Substitutions in a nanobody against a Lactobacillaceae protein-tyrosine-phosphatase

The surface this nanobody covers on its target, a protein-tyrosine-phosphatase from Lactobacillaceae, is mostly helical, with a short strand and some loop residues completing it. Aromatic and aliphatic side chains lie there among polar and charged ones.

Target sequence: MKKVLFVCHGNVCRSAMAQAIFSKIVKERGLENEIAVDSAATSTEEIGNPPHPEVRNLLDRKQISYAGQHSRQIESSDFQKYDLIIGMDYENMNNLLHWAPKDQAHKIHLCLDVIDGMQGKEIADPWYTGNFDLTFEQINEAMPKWIDYVLNM

Starting nanobody sequence: QGQLVESGGGLVQPGGSLRLSCADAGDTFIIYLMAWYRQAPGKERELVARIFGDDYTNYADFVKGRFTISRDNAKSTLYLQMNSLKPEDTAMYYCARYNFNPLAPESSLYWGQGTRVTVSA

Modelled complex:
């Protein structure tokens, strides 16, 4: 069983969306017994909250489940538990690499790094930009590629 | 991918200063994540400082405000300003940049050849 953790600032927009999309593709490919996914926040601001209303509206229109998803803060045990930890922007990456034990830092990657030609690019926080459609497009393109990467791990 | 070339090392007395530079010899653009590492004789290589984009810096605990990482994107150059140098800072200092490799993720950092820093009376 390979375990993947998506991380963003609040765990209600980008990482919540990534978890939902990733889960859907894993299920569609019949990989539920091979790949598990969760998400977490770098902050405490949204703990306990479901995905943002605009994220829920978008995922409902796409018929993508987010059932049972609630924001939680990343814990030190997550760095041992997960095989792959994916941040959305430079703030996420800086926090993750600061917190991770040095022998676990190799697990931590920027979400768009998996897309050829997009290495080093951030996914902006739609909480501030208002552009949830762009966030969906970016994450939706990356998720199959992360699944392929995980399968070859 | 360019080749990373460090310079600015040398012999200094305790309390002295050095400025290390790292340039891409092929004149290629610096990637979003760059870092300085060091390796003292008989020890493992360790992180000194890292910088993401323009704004996000991180320092090893032993730095304690003595070193400053910076970059000049117009010159494709990474710097480490080292102040209040101590004998325990004696090491080979390496520049690194992040380049994701999905086939070998643990080796995503590319290294330069290093520049030697010696702190002694």
């Amino acid at each position: 069983m390979k375990k993947v953790l998506f991380v963003c600032h609040g765990n209600v927009c980008r990482s919540a969306m990534a978890q939902a999309i990733f889960s859907k593709i894993v299920k569609e490919r019949g990989l539920e017994n091979e790949i598990a996914v969760d998400s977490a926040a770098t902050s405490t601001e949204e703990i306990g909250n479901p995905p943002h209303p605009e994220v829920r509206n978008l995922l409902d229109r796409k018929q993508i489940s987010y059932a049972g998803q609630h924001s939680r803060q990343i814990e030190s045990s997550d760095f041992q538990k997960y095989d792959l930890i994916i941040g959305m922007d430079y703030e996420n990456m800086n926090n993750l690499l600061h917190w991770a034990p040095k022998d676990q830092a190799h697990k931590i990657h920027l979400c768009l790094d998996v897309i050829d030609g997009m290495q080093g690019k951030e996914i902006a926080d739609p909480w501030y930009t208002g552009n949830f459609d762009l966030t969906f497009e970016q994450i939706n393109e990356a998720m199959p590629k992360w699944i392929d990467y995980v399968l070859n791990m | 991918q360019g080749q990373l070339v460090e310079s600015g090392g040398g012999l200094v007395q305790p309390g002295g200063s050095l400025r290390l530079s790292c340039a891409d010899a092929g004149d290629t653009f610096i990637i979003y994540l760059m870092a300085w590492y060091r390796q003292a004789p008989g020890k493992e290589r360790e992180l000194v400082a890292r910088i993401f984009g323009d704004d996000y810096t991180n320092y090893a605990d032993f730095v304690k405000g003595r070193f400053t990482i910076s970059r000049d994107n117009a010159k494709s150059t990474l710097y480490l300003q080292m102040n209040s140098l101590k004998p325990e800072d004696t090491a080979m200092y390496y520049c690194a940049r992040y380049n994701f490799n999905p086939l070998a993720p643990e080796s995503s950092l590319y290294w330069g050849q290093g520049t030697r820093v010696t702190v002694s009376a």

Every structure and binding effect described here is computed rather than measured. Numbering runs sequentially along each chain, without an antibody scheme, and each variant is made from and compared with the incumbent, the best design so far.

In the starting model, the binder's CDR2 lays Phe52 and Tyr56 against the target helix bearing Tyr90 and Asn94. From CDR1, Tyr32 hydrogen bonds to target Asp113, while CDR3 covers target His109, Trp146 and Tyr149.

For Arg50Gly in CDR2, the direction of predicted binding is steeply downward. The arginine only grazes target Leu97, yet the variant cannot be placed reliably on the target. So light a contact hardly explains the loss; glycine may loosen the strand supporting CDR2.

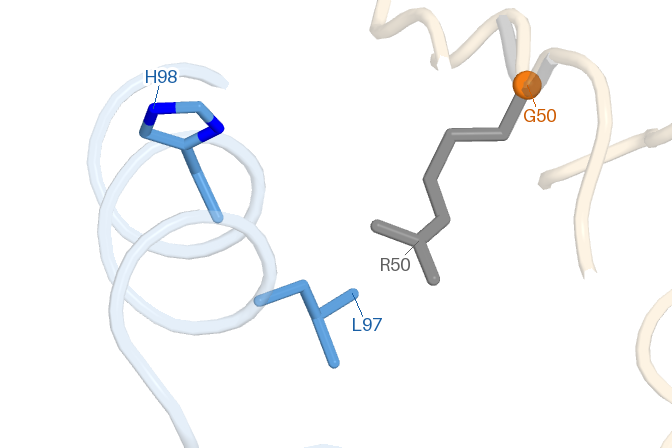
Arg50Gly laid onto the incumbent's pose, with the old side chain gray, the new residue orange, and target Leu97 and His98 blue. Each close-up shows one of several predicted models, with close polar atoms joined by dashes; the discussion ignores those that don't recur across predictions.

Consider Phe52Asn in CDR2 with Pro102Asn in CDR3, which greatly worsens predicted binding. Phe52 lies against target Tyr90, Met93, Asn94 and Leu97, and Pro102 against target Tyr149. With two polar amides in their place, no convincing complex forms. Lost nonpolar packing is a likely cause, though the two effects cannot be separated here.

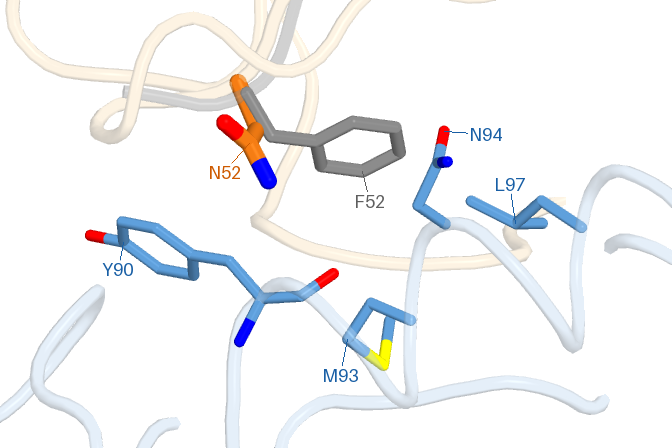
Phe52Asn laid onto the incumbent's pose, beside target Tyr90, Met93, Asn94 and Leu97.

With Asn58His in CDR2, the nanobody is expected to bind less well. Asn58 hydrogen bonds to target His98, and the variant's placement is uncertain. The bulkier ring may fit poorly where the amide sits.

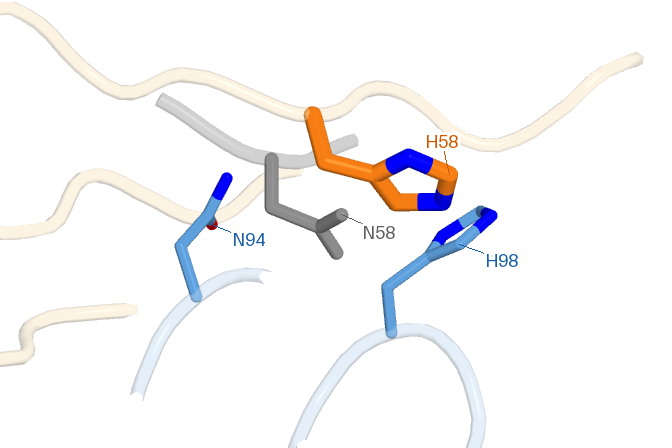
Asn58His with target Asn94 and His98.

Pairing Asn58Tyr with Tyr98Ala in CDR3 sends predicted binding sharply down. The original side chains hydrogen bond to target His98 and His109, respectively, and without them the model finds no dependable pose. Crowding at position 58 or a cavity at 98 could matter as much as those bonds.

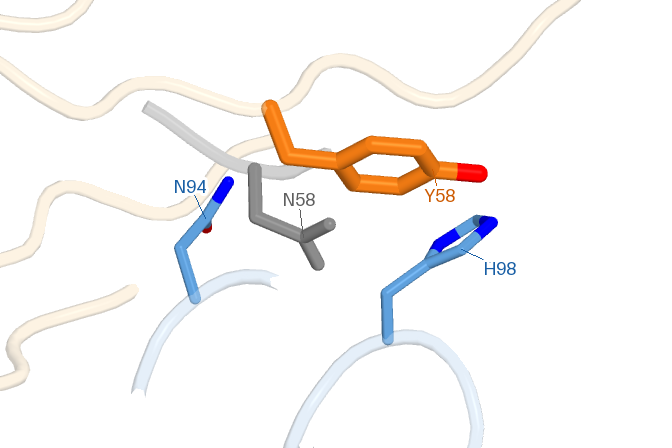
Asn58Tyr with target Asn94 and His98.

Take Tyr56Lys in CDR2 with Pro105Tyr in CDR3, which makes modelled binding much worse. Tyr56 rests on target Tyr90, Glu91 and Asn94, and Pro105 on target Tyr149. The variant has no well-defined placement, and either the lost aromatic ring or the loss of proline's backbone restraint might be responsible.

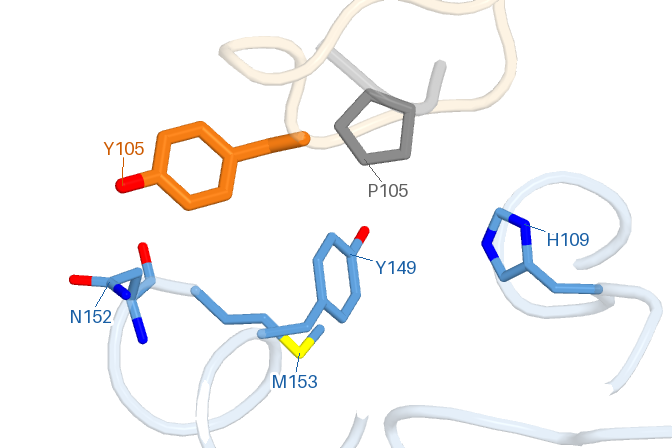
Pro105Tyr laid onto the incumbent's pose, near target His109, Tyr149, Asn152 and Met153.

With Tyr56Pro alone, the nanobody is predicted to bind far more weakly, and its docking becomes unreliable. Proline probably cannot cover target Tyr90, Glu91 and Asn94 as tyrosine does, and it may also distort CDR2.

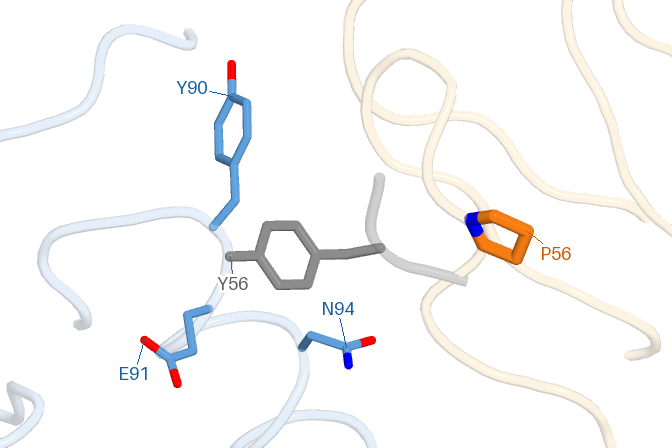
Tyr56Pro laid onto the incumbent's pose, beside target Tyr90, Glu91 and Asn94.

For Phe52Trp with Gly53Leu, both in CDR2, computed binding goes down. Phe52 already fits against the target helix, and Gly53 just brushes target Tyr90. Both substitutions add bulk, so crowding is plausible, but there is no trustworthy pose to confirm it.

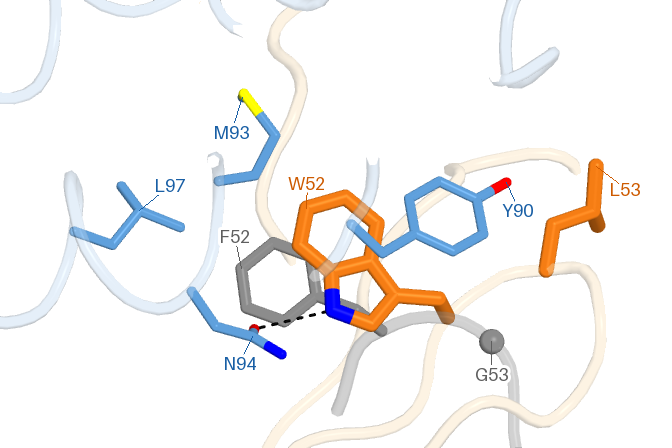
Phe52Trp and Gly53Leu with target Tyr90, Met93, Asn94 and Leu97.

Consider Tyr56Gln, which weakens predicted binding severely and leaves no settled complex. Glutamine can hydrogen bond and is easy on the backbone, so the result suggests that the flat ring against target Tyr90, Glu91 and Asn94 is what counts.

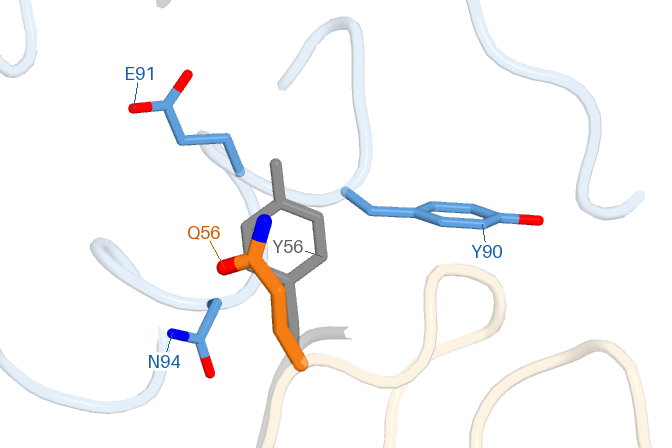
Tyr56Gln laid onto the incumbent's pose, beside target Tyr90, Glu91 and Asn94.

With Tyr32His in CDR1 and Tyr56His in CDR2, expected binding is far poorer. Besides bonding to target Asp113, Tyr32 contacts target Tyr90, Leu110 and Gly120, while Tyr56 covers the helix. The variant cannot be positioned with confidence, perhaps because the smaller, more polar rings fall short at one or both sites.

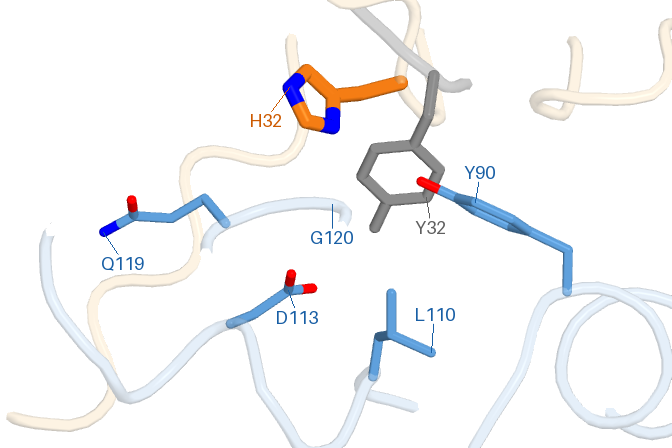
Tyr32His with target Tyr90, Leu110, Asp113, Gln119 and Gly120.

For Ile30Asp in CDR1, the direction of predicted binding is steeply upward, and this variant becomes the incumbent. Ile30 has no persistent target contact, and Asp30 only skims target Gln119, but the whole pose shifts. Binder Asn58 gains packing against target Asn94, binder Phe100 against target Leu97, and binder Pro102 against target Asp113. In exchange, the hydrogen bonds from Asn58 to target His98 and from Tyr98 to target His109 disappear, as does the packing of Phe100 on that same His109. The aspartate's own contact does not explain the gain; replacing an unused hydrophobic side chain with a charged one may favor a better seating.

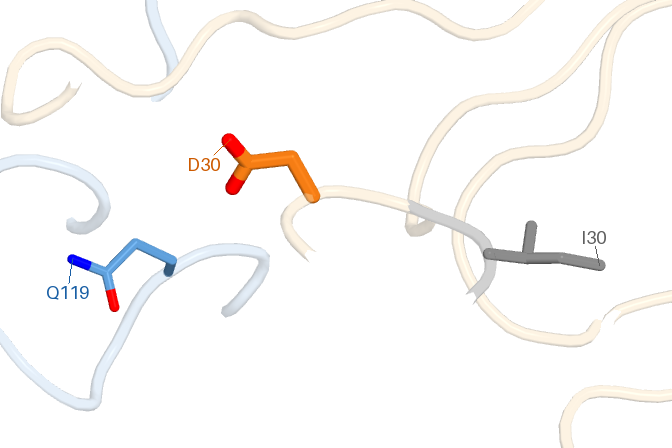
Ile30Asp near target Gln119, with the old binder laid onto the new pose.

Take Arg50Gln with Phe100Ile in CDR3, which greatly reduces modelled binding. In the shifted incumbent, Arg50 hydrogen bonds to target Asn94 and leans on Leu97, while Phe100 meets target Leu97 and Ile108 and makes a backbone hydrogen bond to His109. No reliable pose survives. Since isoleucine could keep a backbone bond, lost side-chain reach at either position seems the likelier cause.

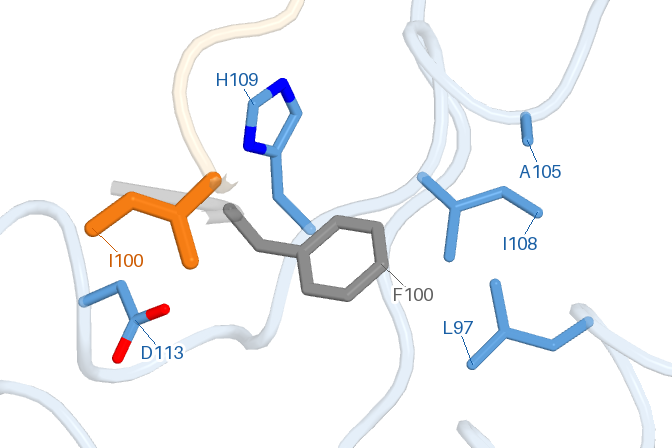
Phe100Ile laid onto the incumbent's pose, among target Leu97, Ala105, Ile108, His109 and Asp113.

With Tyr32Ile in place, the nanobody is predicted to bind less well. Isoleucine keeps the contacts with target Leu110 and Gly120 but loses those with Tyr90 and Asp113, including the hydrogen bond. Hydrophobic bulk apparently does only part of the job of a ring tipped with a hydroxyl.

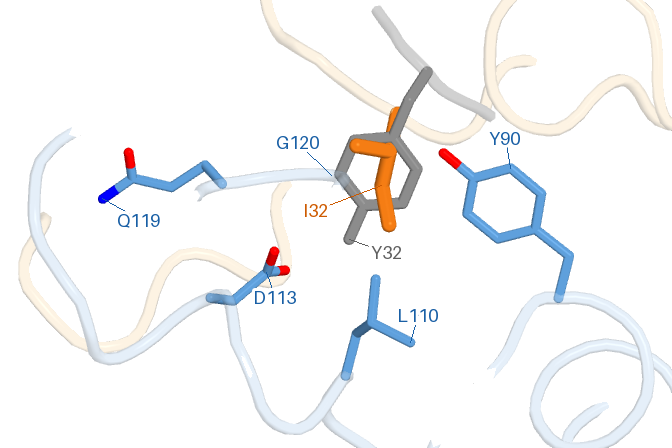
Tyr32Ile with target Tyr90, Leu110, Asp113, Gln119 and Gly120.

For Leu33Ile in CDR1, computed binding stays about level, and the incumbent keeps its leucine. That residue lightly touches target Leu97, and isoleucine adds an equally faint contact with Met93. The two isomers seem interchangeable at so marginal a contact.

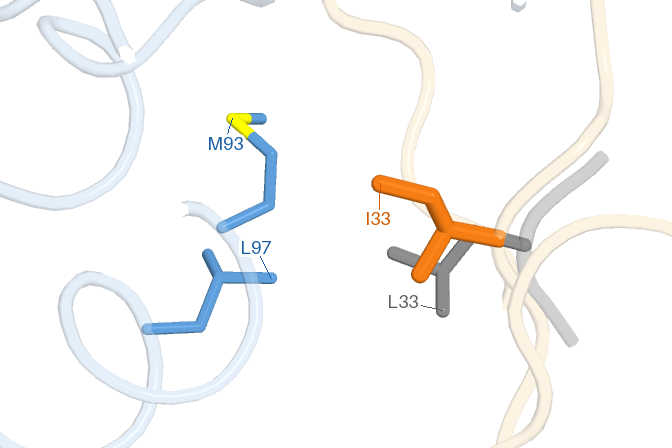
Leu33Ile with target Met93 and Leu97.

Consider Leu103Lys with Ser108Tyr, both in CDR3, which improves predicted binding; both join Asp30 in the incumbent. Leu103 holds a nonpolar side chain against target Asp116, whereas lysine forms a salt bridge with it. Binder Ser108 has no lasting contact, whereas tyrosine reaches target Ala105 and His106. Both changes make chemical sense, but neither is tested alone, so the credit belongs to the pair.

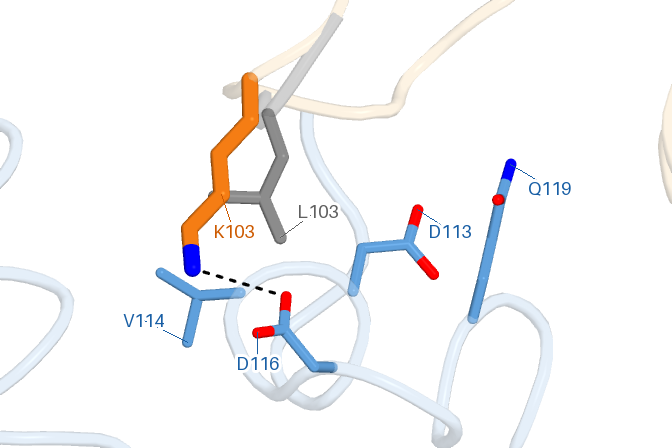
Leu103Lys with target Asp113, Val114, Asp116 and Gln119.

With Tyr32Met and Tyr108Ile, the nanobody is expected to bind much worse. Tyr32 now contacts target Tyr90, Leu110, Gln119 and Gly120 and still bonds to Asp113, while Tyr108 covers target Ala105 and His106. The variant finds no secure placement. Methionine cannot donate that hydrogen bond and isoleucine has less reach than tyrosine, so either may contribute.

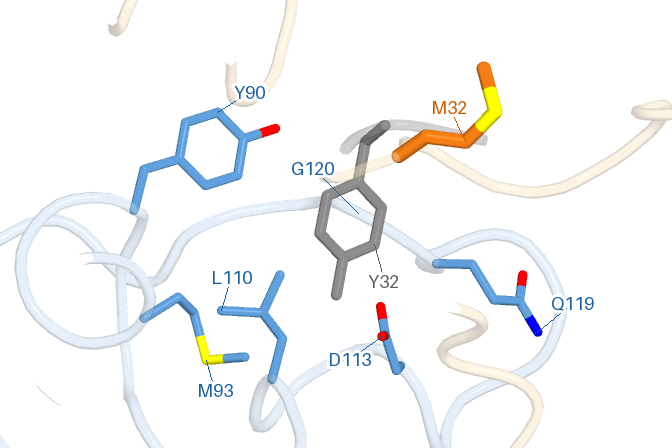
Tyr32Met with target Tyr90, Met93, Leu110, Asp113, Gln119 and Gly120.

Tyr56Lys on its own drives predicted binding far down. Lysine might seem a natural partner for target Glu91, but the tyrosine's packing on target Tyr90, Glu91 and Asn94 gives way to an undetermined pose. A complementary charge appears to be no replacement for the ring.

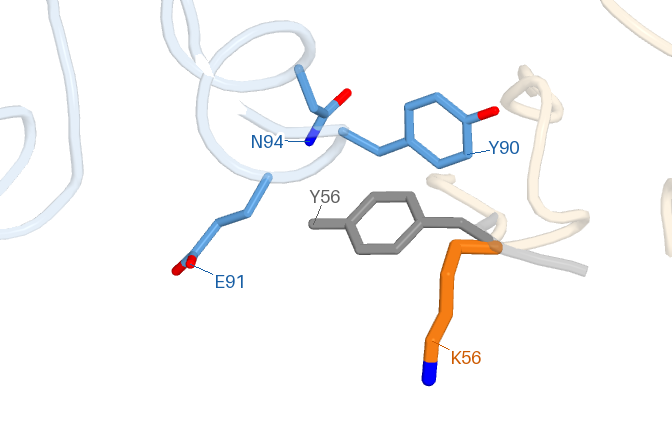
Tyr56Lys laid onto the incumbent's pose, beside target Tyr90, Glu91 and Asn94.

Take Phe52Asn alone, which badly weakens modelled binding and leaves no credible complex. With Pro102 intact, the loss can this time be assigned to position 52. A small amide presumably cannot cover the largely hydrophobic patch of target Tyr90, Met93, Asn94 and Leu97.

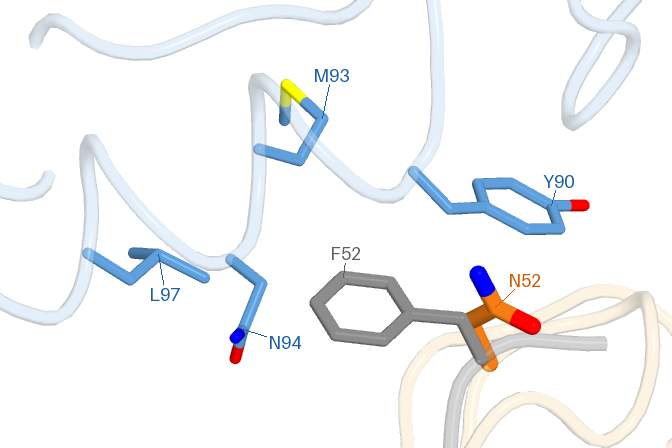
Phe52Asn laid onto the incumbent's pose, beside target Tyr90, Met93, Asn94 and Leu97.

The best design of the series carries Ile30Asp, Leu103Lys and Ser108Tyr. It is predicted to bind far better than the start, and its interface is modelled with confidence.

Final nanobody sequence: QGQLVESGGGLVQPGGSLRLSCADAGDTFDIYLMAWYRQAPGKERELVARIFGDDYTNYADFVKGRFTISRDNAKSTLYLQMNSLKPEDTAMYYCARYNFNPKAPESYLYWGQGTRVTVSA

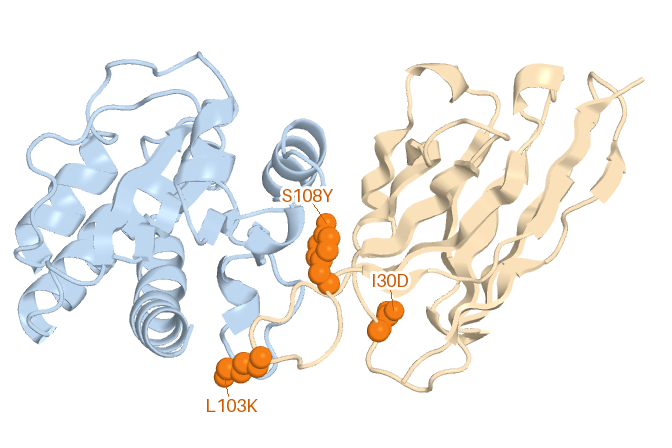
The whole final complex, with the target pale blue, the binder pale orange, and side chains that differ from the start as orange spheres.

The predictions favor a binder that sets aromatic rings around target Tyr90 and along its helix: Phe52 over Met93 and Leu97, Tyr56 over Glu91 and Asn94, and Tyr32 with its hydrogen bond to Asp113. Binder Arg50 and Phe100 also cover target Leu97, a compact Asn58 meets target Asn94, and Pro102 lies against target Asp113, Val114, Trp146 and Tyr149. Around that core they favor aspartate at binder position 30 and, as a pair, Lys103 facing target Asp116 and Tyr108 on target Ala105 and His106. Framework Glu44 adds a salt bridge to target Lys102, though no variant tests it.

They disfavor giving up the rings at binder positions 32, 52 and 56, cutting Arg50 back to glycine, putting a ring at 58, or enlarging 52 and 53 together, while position 33 accepts leucine or isoleucine about equally.